The target is the small ribosomal subunit protein eS24 from unclassified Candidatus Altiarchaeales.

Target sequence: MEIEILSEKENPLLKRKEINFRAIYKGATPNINELRTKLIQVLKSDASLTVVDTLKSEFGRTAAKGYAKIYENSDALSIEPEHIIKKNSLTVKEEASKENKEVVQNG

Starting nanobody, numbered sequentially along the chain: QVQLVETGGGLVQPGGSLRLSCTASGFDFSSYAMTWYRQAPGKQRELVAVIFARTGETNYTDSVRGRFTISRDNTKNMVYLQMNSLKPEDTAVYYCNVNQYESWGQGTQVTVSS

A model of the two together, with the target as the first chain:
Amino acid sequence: MEIEILSEKENPLLKRKEINFRAIYKGATPNINELRTKLIQVLKSDASLTVVDTLKSEFGRTAAKGYAKIYENSDALSIEPEHIIKKNSLTVKEEASKENKEVVQNG
Amino acid sequence: QVQLVETGGGLVQPGGSLRLSCTASGFDFSSYAMTWYRQAPGKQRELVAVIFARTGETNYTDSVRGRFTISRDNTKNMVYLQMNSLKPEDTAVYYCNVNQYESWGQGTQVTVSS
């Protein structure tokens, strides 16, 4: 599978980079996990902060156009709708450590 | 089933202040960043401010930085925009949004004229 980056645009207000790309492949359309893995390699981005939003097969071709976003941090990721987070197998909320807030430092 | 209702707009003289409110429902409000957008006649809708969910960090477009303050109340599912030192170029319909939802409220009109 080949990834062609069509455009990259910074969005500093939302703390993300916005990317349009095309995936070119043989045979059936790749599943989202295969796409994510290759896209992250090409972009050299953090997997936990990379979101594939849409992917549309091009009619009659073994290619698909997609839209992806790379966030600066996990808090910025909270802009994403829940269904997109689930589609990318990501976590928006940080779970509080199950216990304690008495952080004891011992010398 | 996301619903967003904006209120608090009005007519104000340059240098004046307004406080916009947005009531949000139909989603887990405290888990998502909230935004304000505005649209002047004949122009595209533009992002004005964002408040992120976990840290509460805010960011603003340059033309309003220092004059506008976004805030939220997770107990009431409300987001606010305090607008100070208003200018004629701030005239627009203002919309709140949970980002990436296609649904928009009717917005609230802000008119700044001398």

All structures and binding outcomes described here are computed, not measured.

## Mutant 1: Y32R+R54K+N99G

In the starting nanobody, Y32 in CDR1 rests against target E80 and P81, and N99 in CDR3 against target I79. R54 in CDR2 hydrogen-bonds to target S74, holds D75 through its own backbone and forms a salt bridge with target E94. Together, Y32R+R54K+N99G are predicted to boost binding, and the mutant becomes the working design.

R32 now hydrogen-bonds to the target backbone at S78, I79 and E80. K54 keeps only the D75 contacts, and G99 just grazes I79. Binder Q100 leaves target P81 for I79 and gains a hydrogen bond to target R16. Arginine is well suited to donating hydrogen bonds to backbone carbonyls, though this mutant alone cannot assign the credit.

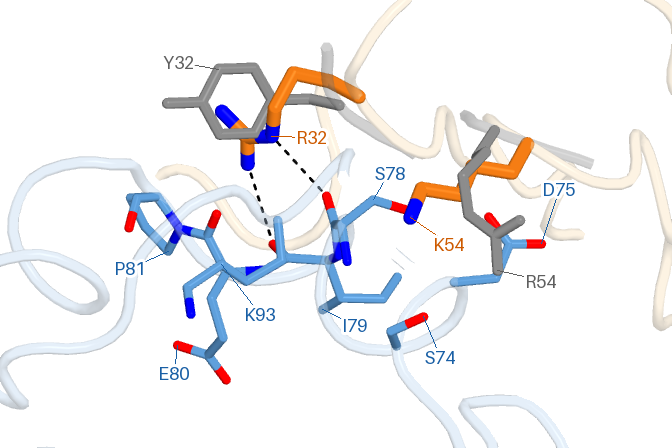
R54K and Y32R near target S74, D75 and S78 to P81, with old side chains gray, new ones orange and target residues blue. Only one of the repeated predictions is pictured each time, with dashes for its possible hydrogen bonds; the discussion ignores those that don't recur across predictions.

## Mutant 2: T55K

T55 in CDR2 lies against target D75 and hydrogen-bonds to it through both backbone and side chain. With T55K, computed binding goes up, and the substitution is carried forward.

K55 retains only the backbone bond, while binder R32 settles against target P81 and binder Q100 loses its contact with I79. A positive charge near the acidic D75 may help, although no salt bridge appears.

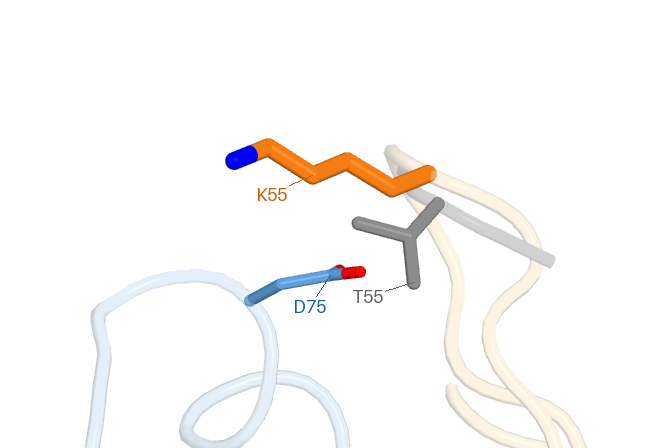
T55K beside target D75.

## Mutant 3: E102S

E102S replaces a CDR3 glutamate that has no lasting contact with the target. The mutant comes out behind in the prediction, so E102 stays.

Serine makes no lasting contact either, leaving the loss unexplained by the interface.

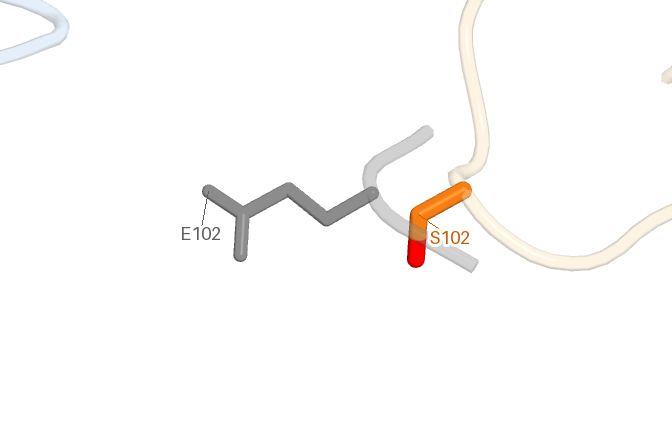
E102S, with no target residue close enough to draw.

## Mutant 4: S31G+F52T+K55Q

S31 in CDR1 only brushes target S78, whereas F52 in CDR2 nestles among target L14, K15, D75, A76 and I79. Binder K55 has its backbone bond to D75. Computed binding drops sharply with S31G+F52T+K55Q, and the working design is unchanged.

The nanobody shifts on the target. T52 touches and hydrogen-bonds to D75 but loses the ring's other partners. G31 still brushes S78, and Q55 keeps the backbone bond while leaning on D75. Losing the broad phenyl surface is a likely cause, though it is not isolated here.

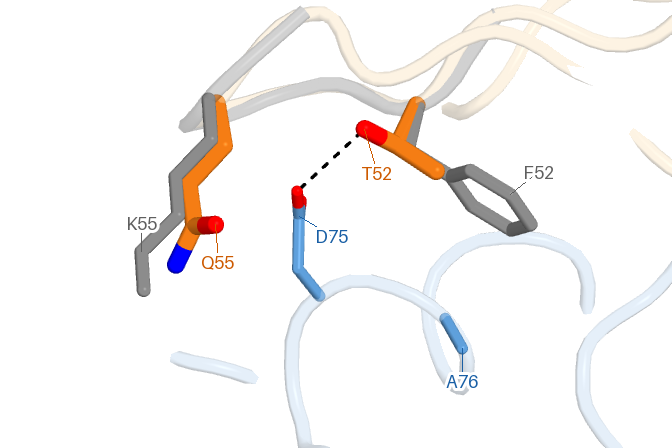
F52T and K55Q near target D75 and A76, with the old binder laid onto the new pose.

## Mutant 5: R32H+F52Y+G99L

Binder R32 bonds to the target backbone from S78 to E80, F52 covers the patch around target L14 and A76, and G99 grazes target I79. R32H+F52Y+G99L is predicted to diminish binding greatly and is set aside.

The mutant cannot be placed reliably on the target, so its contacts are unknown. Histidine may lack arginine's reach, and leucine may crowd a space that glycine leaves open.

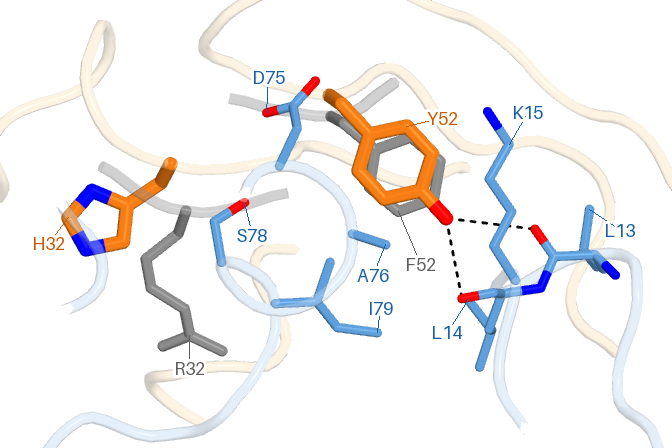
F52Y and R32H with target L13 to K15, D75, A76, S78 and I79.

## Mutant 6: S31R

S31R puts a long, positive side chain where the binder's serine skims target S78. Computed binding is essentially unchanged, and S31 is retained.

Arginine also only skims S78, which suggests that its extra length finds no useful partner.

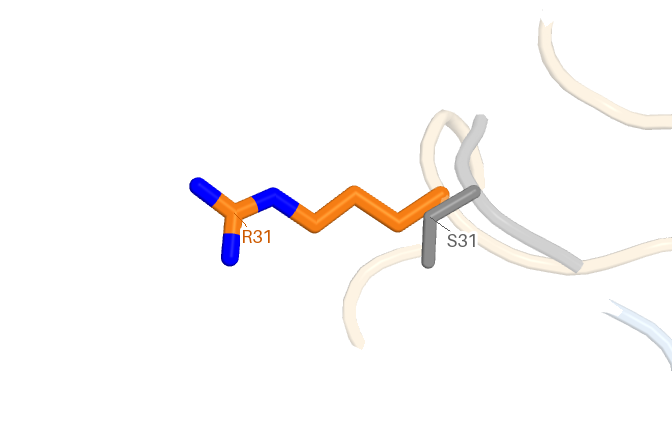
S31R, with no target residue near enough to show.

## Mutant 7: S31D+R32I+F52I

Binder S31 sits at the edge of target S78, R32 holds the target backbone and touches P81, and F52 spans the patch from target L14 to I79. S31D+R32I+F52I comes out far behind in the prediction and is not kept.

The nanobody adopts a different pose. D31 meets target P81, I32 has no stable contact, and I52 reaches only L14 and I79. Isoleucine's side chain can supply neither hydrogen bonds nor a flat aromatic face, and either deficit could contribute.

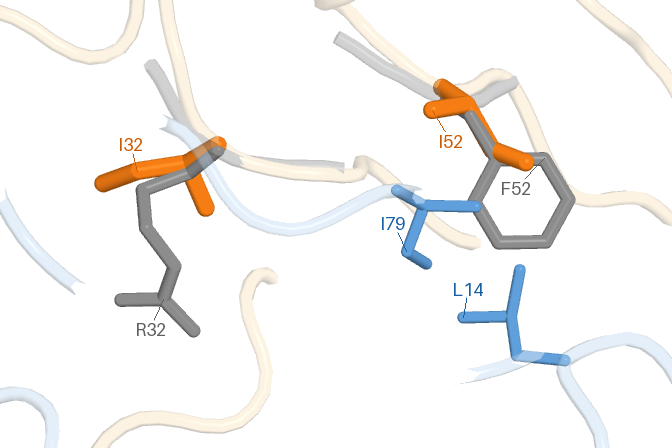
F52I and R32I with target L14 and I79, the old binder superimposed on the new pose.

## Mutant 8: R32Y

R32Y restores the binder's original tyrosine in place of the arginine that bonds to the backbone of target S78, I79 and E80. Computed binding goes down steeply, so R32 stays.

Y32 makes only glancing contact with S78, and binder Q100 loses contact with target L14. This single substitution isolates position 32: arginine probably earns its place through backbone hydrogen bonds that tyrosine does not reproduce.

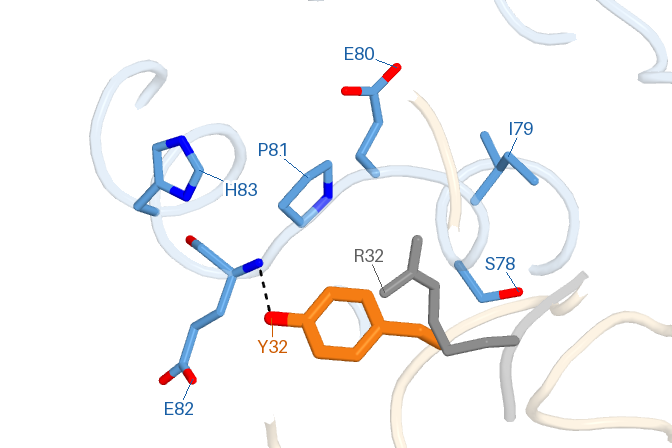
R32Y beside the target stretch from S78 to H83.

## Mutant 9: A33G+V50W+G99W

A33 in CDR1 hydrogen-bonds through its backbone to target S78 and fits against S78 and I79. V50 in CDR2 touches target L14, and binder G99 lies at the margin of I79. The prediction puts A33G+V50W+G99W far behind the working design, which stands.

No dependable pose emerges. The tryptophans may be too bulky for these sites, and glycine may loosen the backbone at position 33, but their effects cannot be separated.

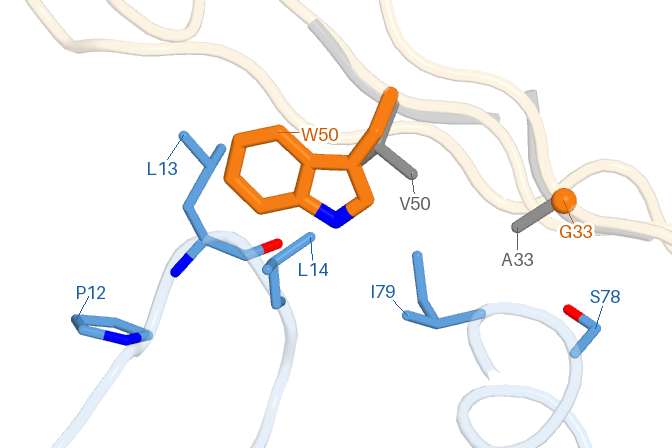
V50W and A33G laid onto the earlier design's pose, near target P12 to L14, S78 and I79.

## Mutant 10: F52W

F52W enlarges the binder ring that contacts target L14, K15, D75, A76 and I79. It is predicted to diminish binding, and phenylalanine remains.

W52 keeps these partners except I79. Binder R32 loses target P81, while binder Q100 trades L14 for contact and a backbone hydrogen bond with I79. The larger ring seems to disturb the surrounding fit, so aromatic character alone is apparently not enough.

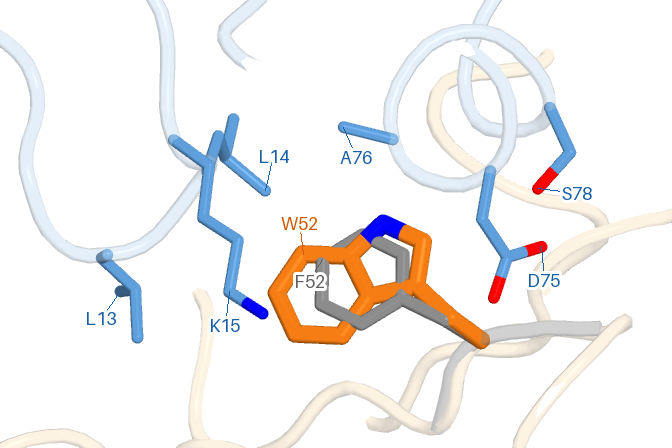
F52W among target L13 to K15, D75, A76 and S78, with the old binder laid onto the new pose.

## Mutant 11: K54Y

Binder K54 rests against target D75 and bonds to it through the backbone. K54Y comes out about level in the prediction and is not adopted.

Y54 preserves those contacts and also reaches target V92 and E94. Binder K55 now leans on D75, but binder E57 comes close to that same negative charge. Repulsion may offset the added contact, or the backbone bond may simply be what matters here.

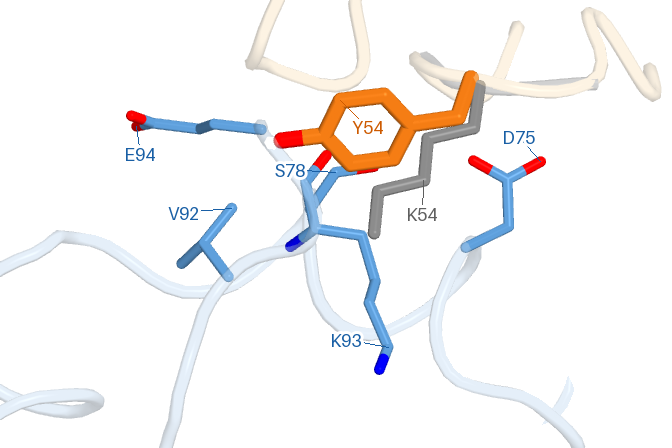
K54Y near target D75, S78 and V92 to E94, with the old binder overlaid on the new pose.

## Mutant 12: Y101G

Y101 in CDR3 touches target P81 in the starting nanobody but has no persistent contact in the working design. Y101G comes out ahead in the prediction and joins the working design.

G101 has no persistent contact either, but its neighbour Q100 regains contact with target I79. Removing the ring may let the loop settle more comfortably, an indirect effect that the contacts only suggest.

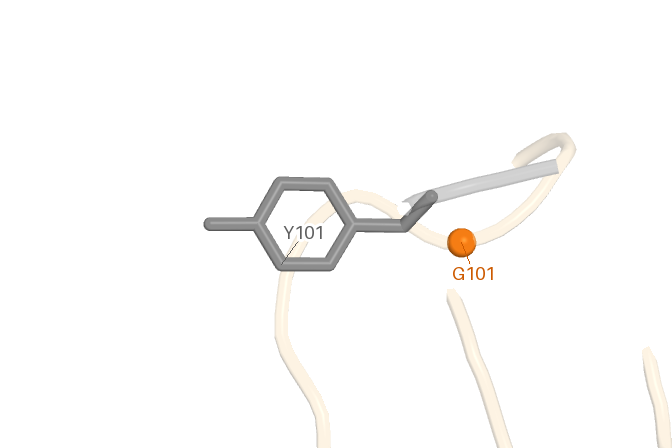
Y101G, with no target residue within drawing distance.

## Mutant 13: S31R

With G101 in place, S31R again replaces the binder serine that lightly touches target S78. Computed binding holds about steady, and serine stays.

R31 has the same faint contact, consistent with a position on the fringe of the interface.

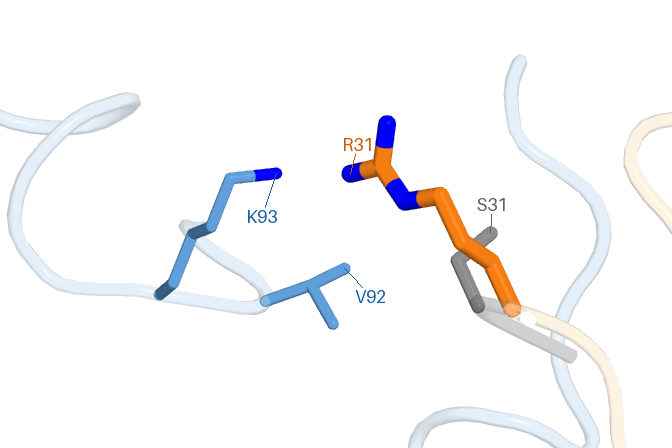
S31R with target V92 and K93.

## Mutant 14: D28T

D28 in CDR1 forms a salt bridge with target K93 in the starting nanobody but now lacks a regular partner. D28T leaves predicted binding much the same and is not carried forward.

Threonine finds no partner either, so the original salt bridge appears dispensable in the working design.

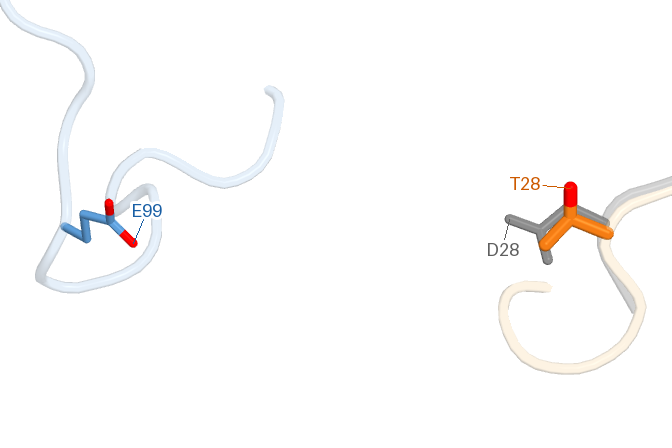
D28T with target E99.

## Mutant 15: E57V+N59D+E102W

In CDR2, E57 forms a salt bridge with target K15, while N59 hydrogen-bonds to the backbone of target P12 and L13 and rests on L13. Binder E102 now grazes target I79 and P81. With E57V+N59D+E102W, computed binding falls a long way, and none of the substitutions is kept.

The pose is too uncertain to read. Valine cannot form the salt bridge, and aspartate lacks the amide that lets asparagine donate hydrogen bonds to carbonyls. Either change could be responsible, as could the tryptophan.

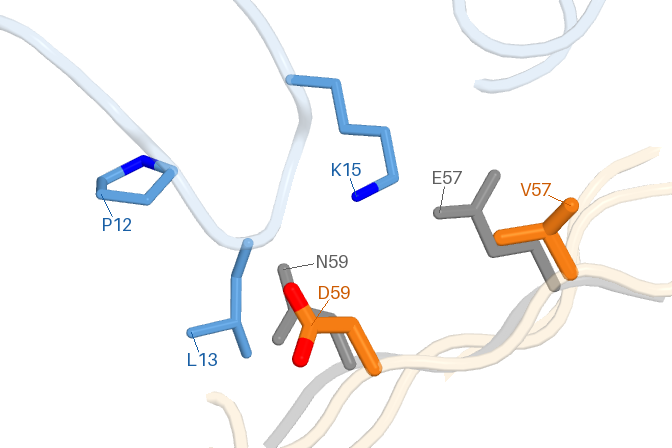
N59D and E57V near target P12, L13 and K15.

## Mutant 16: V50M

Binder V50 is now only in light contact with target L13, L14 and I79. Lengthening it with V50M is predicted to diminish binding, so valine is retained.

M50 sits more firmly against L14 and I79, but binder F52 and framework L47 both lose L14, and binder R32 loses target P81. Methionine seems to gain its contacts at the expense of other residues.

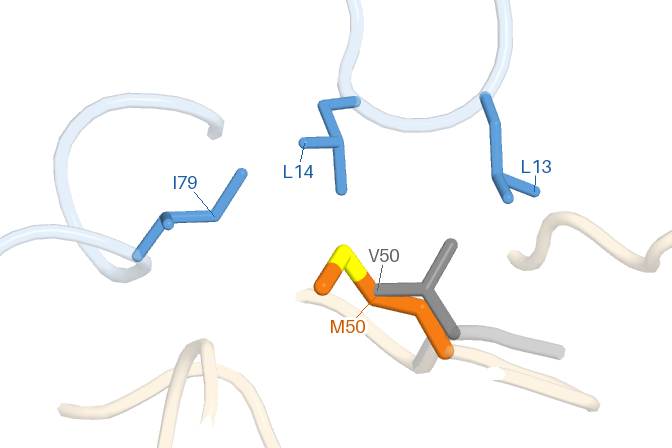
V50M beside target L13, L14 and I79.

## Mutant 17: F52Y+A53S+K55Y

Binder F52 occupies the patch that includes target L14. The backbone of neighbouring A53 bonds to target D75 and S78, and that of K55 to D75. F52Y+A53S+K55Y comes out behind in the prediction, leaving the working design as it is.

Y52 gains a hydrogen bond to the backbone of target L13 but loses contact with L14. S53 loses the S78 bond, while both S53 and Y55 still bond to D75. The new polar contact may not repay these losses, though no single substitution can be blamed.

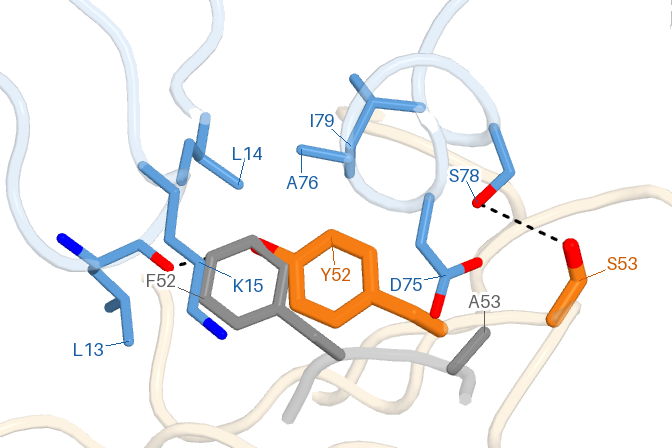
F52Y and A53S among target L13 to K15, D75, A76, S78 and I79.

## Mutant 18: R32Y

R32Y, now alongside G101, removes the binder arginine that bonds to the target backbone from S78 to E80 and touches P81. Computed binding goes down, and R32 is kept.

Y32 merely brushes target S78, E80 and E82. Binder Q100 gains a backbone bond with target I79, while binder A53 loses its bond to S78. The penalty is smaller than in mutant 8, but again points to arginine's hydrogen bonds.

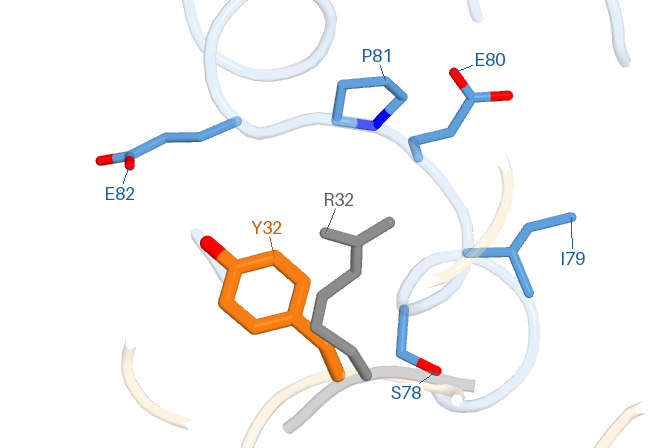
R32Y beside target S78 to E82.

## What the predictions favor

The best design is mutant 12, which carries Y32R+R54K+T55K+N99G+Y101G. It comes out far ahead of the starting nanobody in the prediction, and its interface is modelled with moderate confidence.

Final sequence: QVQLVETGGGLVQPGGSLRLSCTASGFDFSSRAMTWYRQAPGKQRELVAVIFAKKGETNYTDSVRGRFTISRDNTKNMVYLQMNSLKPEDTAVYYCNVGQGESWGQGTQVTVSS

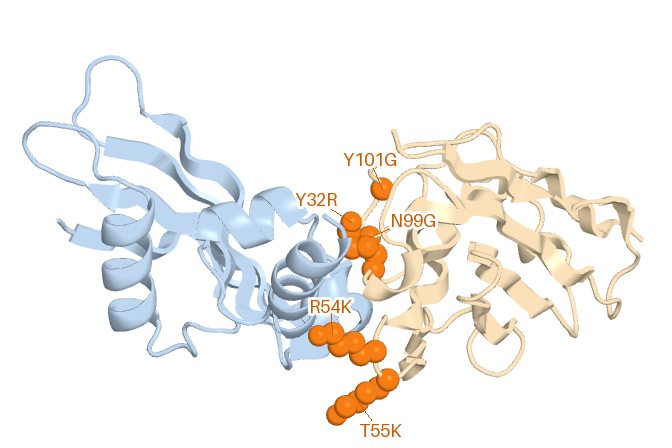
The whole final complex, with the target pale blue, the binder pale orange and side chains that differ from the start as orange spheres.

The predictions favor arginine at binder position 32, where it hydrogen-bonds to the target backbone from S78 to E80, and phenylalanine at 52, where it covers target L14, K15, D75, A76 and I79. Around these, the binder backbone at 33 and 53 to 55 holds target S78 and D75. Lysine is preferred to threonine at 55, while 54 accepts lysine or tyrosine. Binder L47 lies against target L13 and L14, E57 pairs with target K15, and N59 bonds to the target backbone at P12 and L13, although none of these is tested alone.

Elsewhere on the binder, the predictions prefer valine to methionine at 50, glycine to tyrosine at 101 and, for unclear reasons, glutamate to serine at 102. Glycine at 99 is supported only in combination, and the single substitutions at 28 and 31 make little difference. The predictions argue against replacing R32, resizing the ring at 52 or adding bulk at 50, even when the change brings new contacts of its own.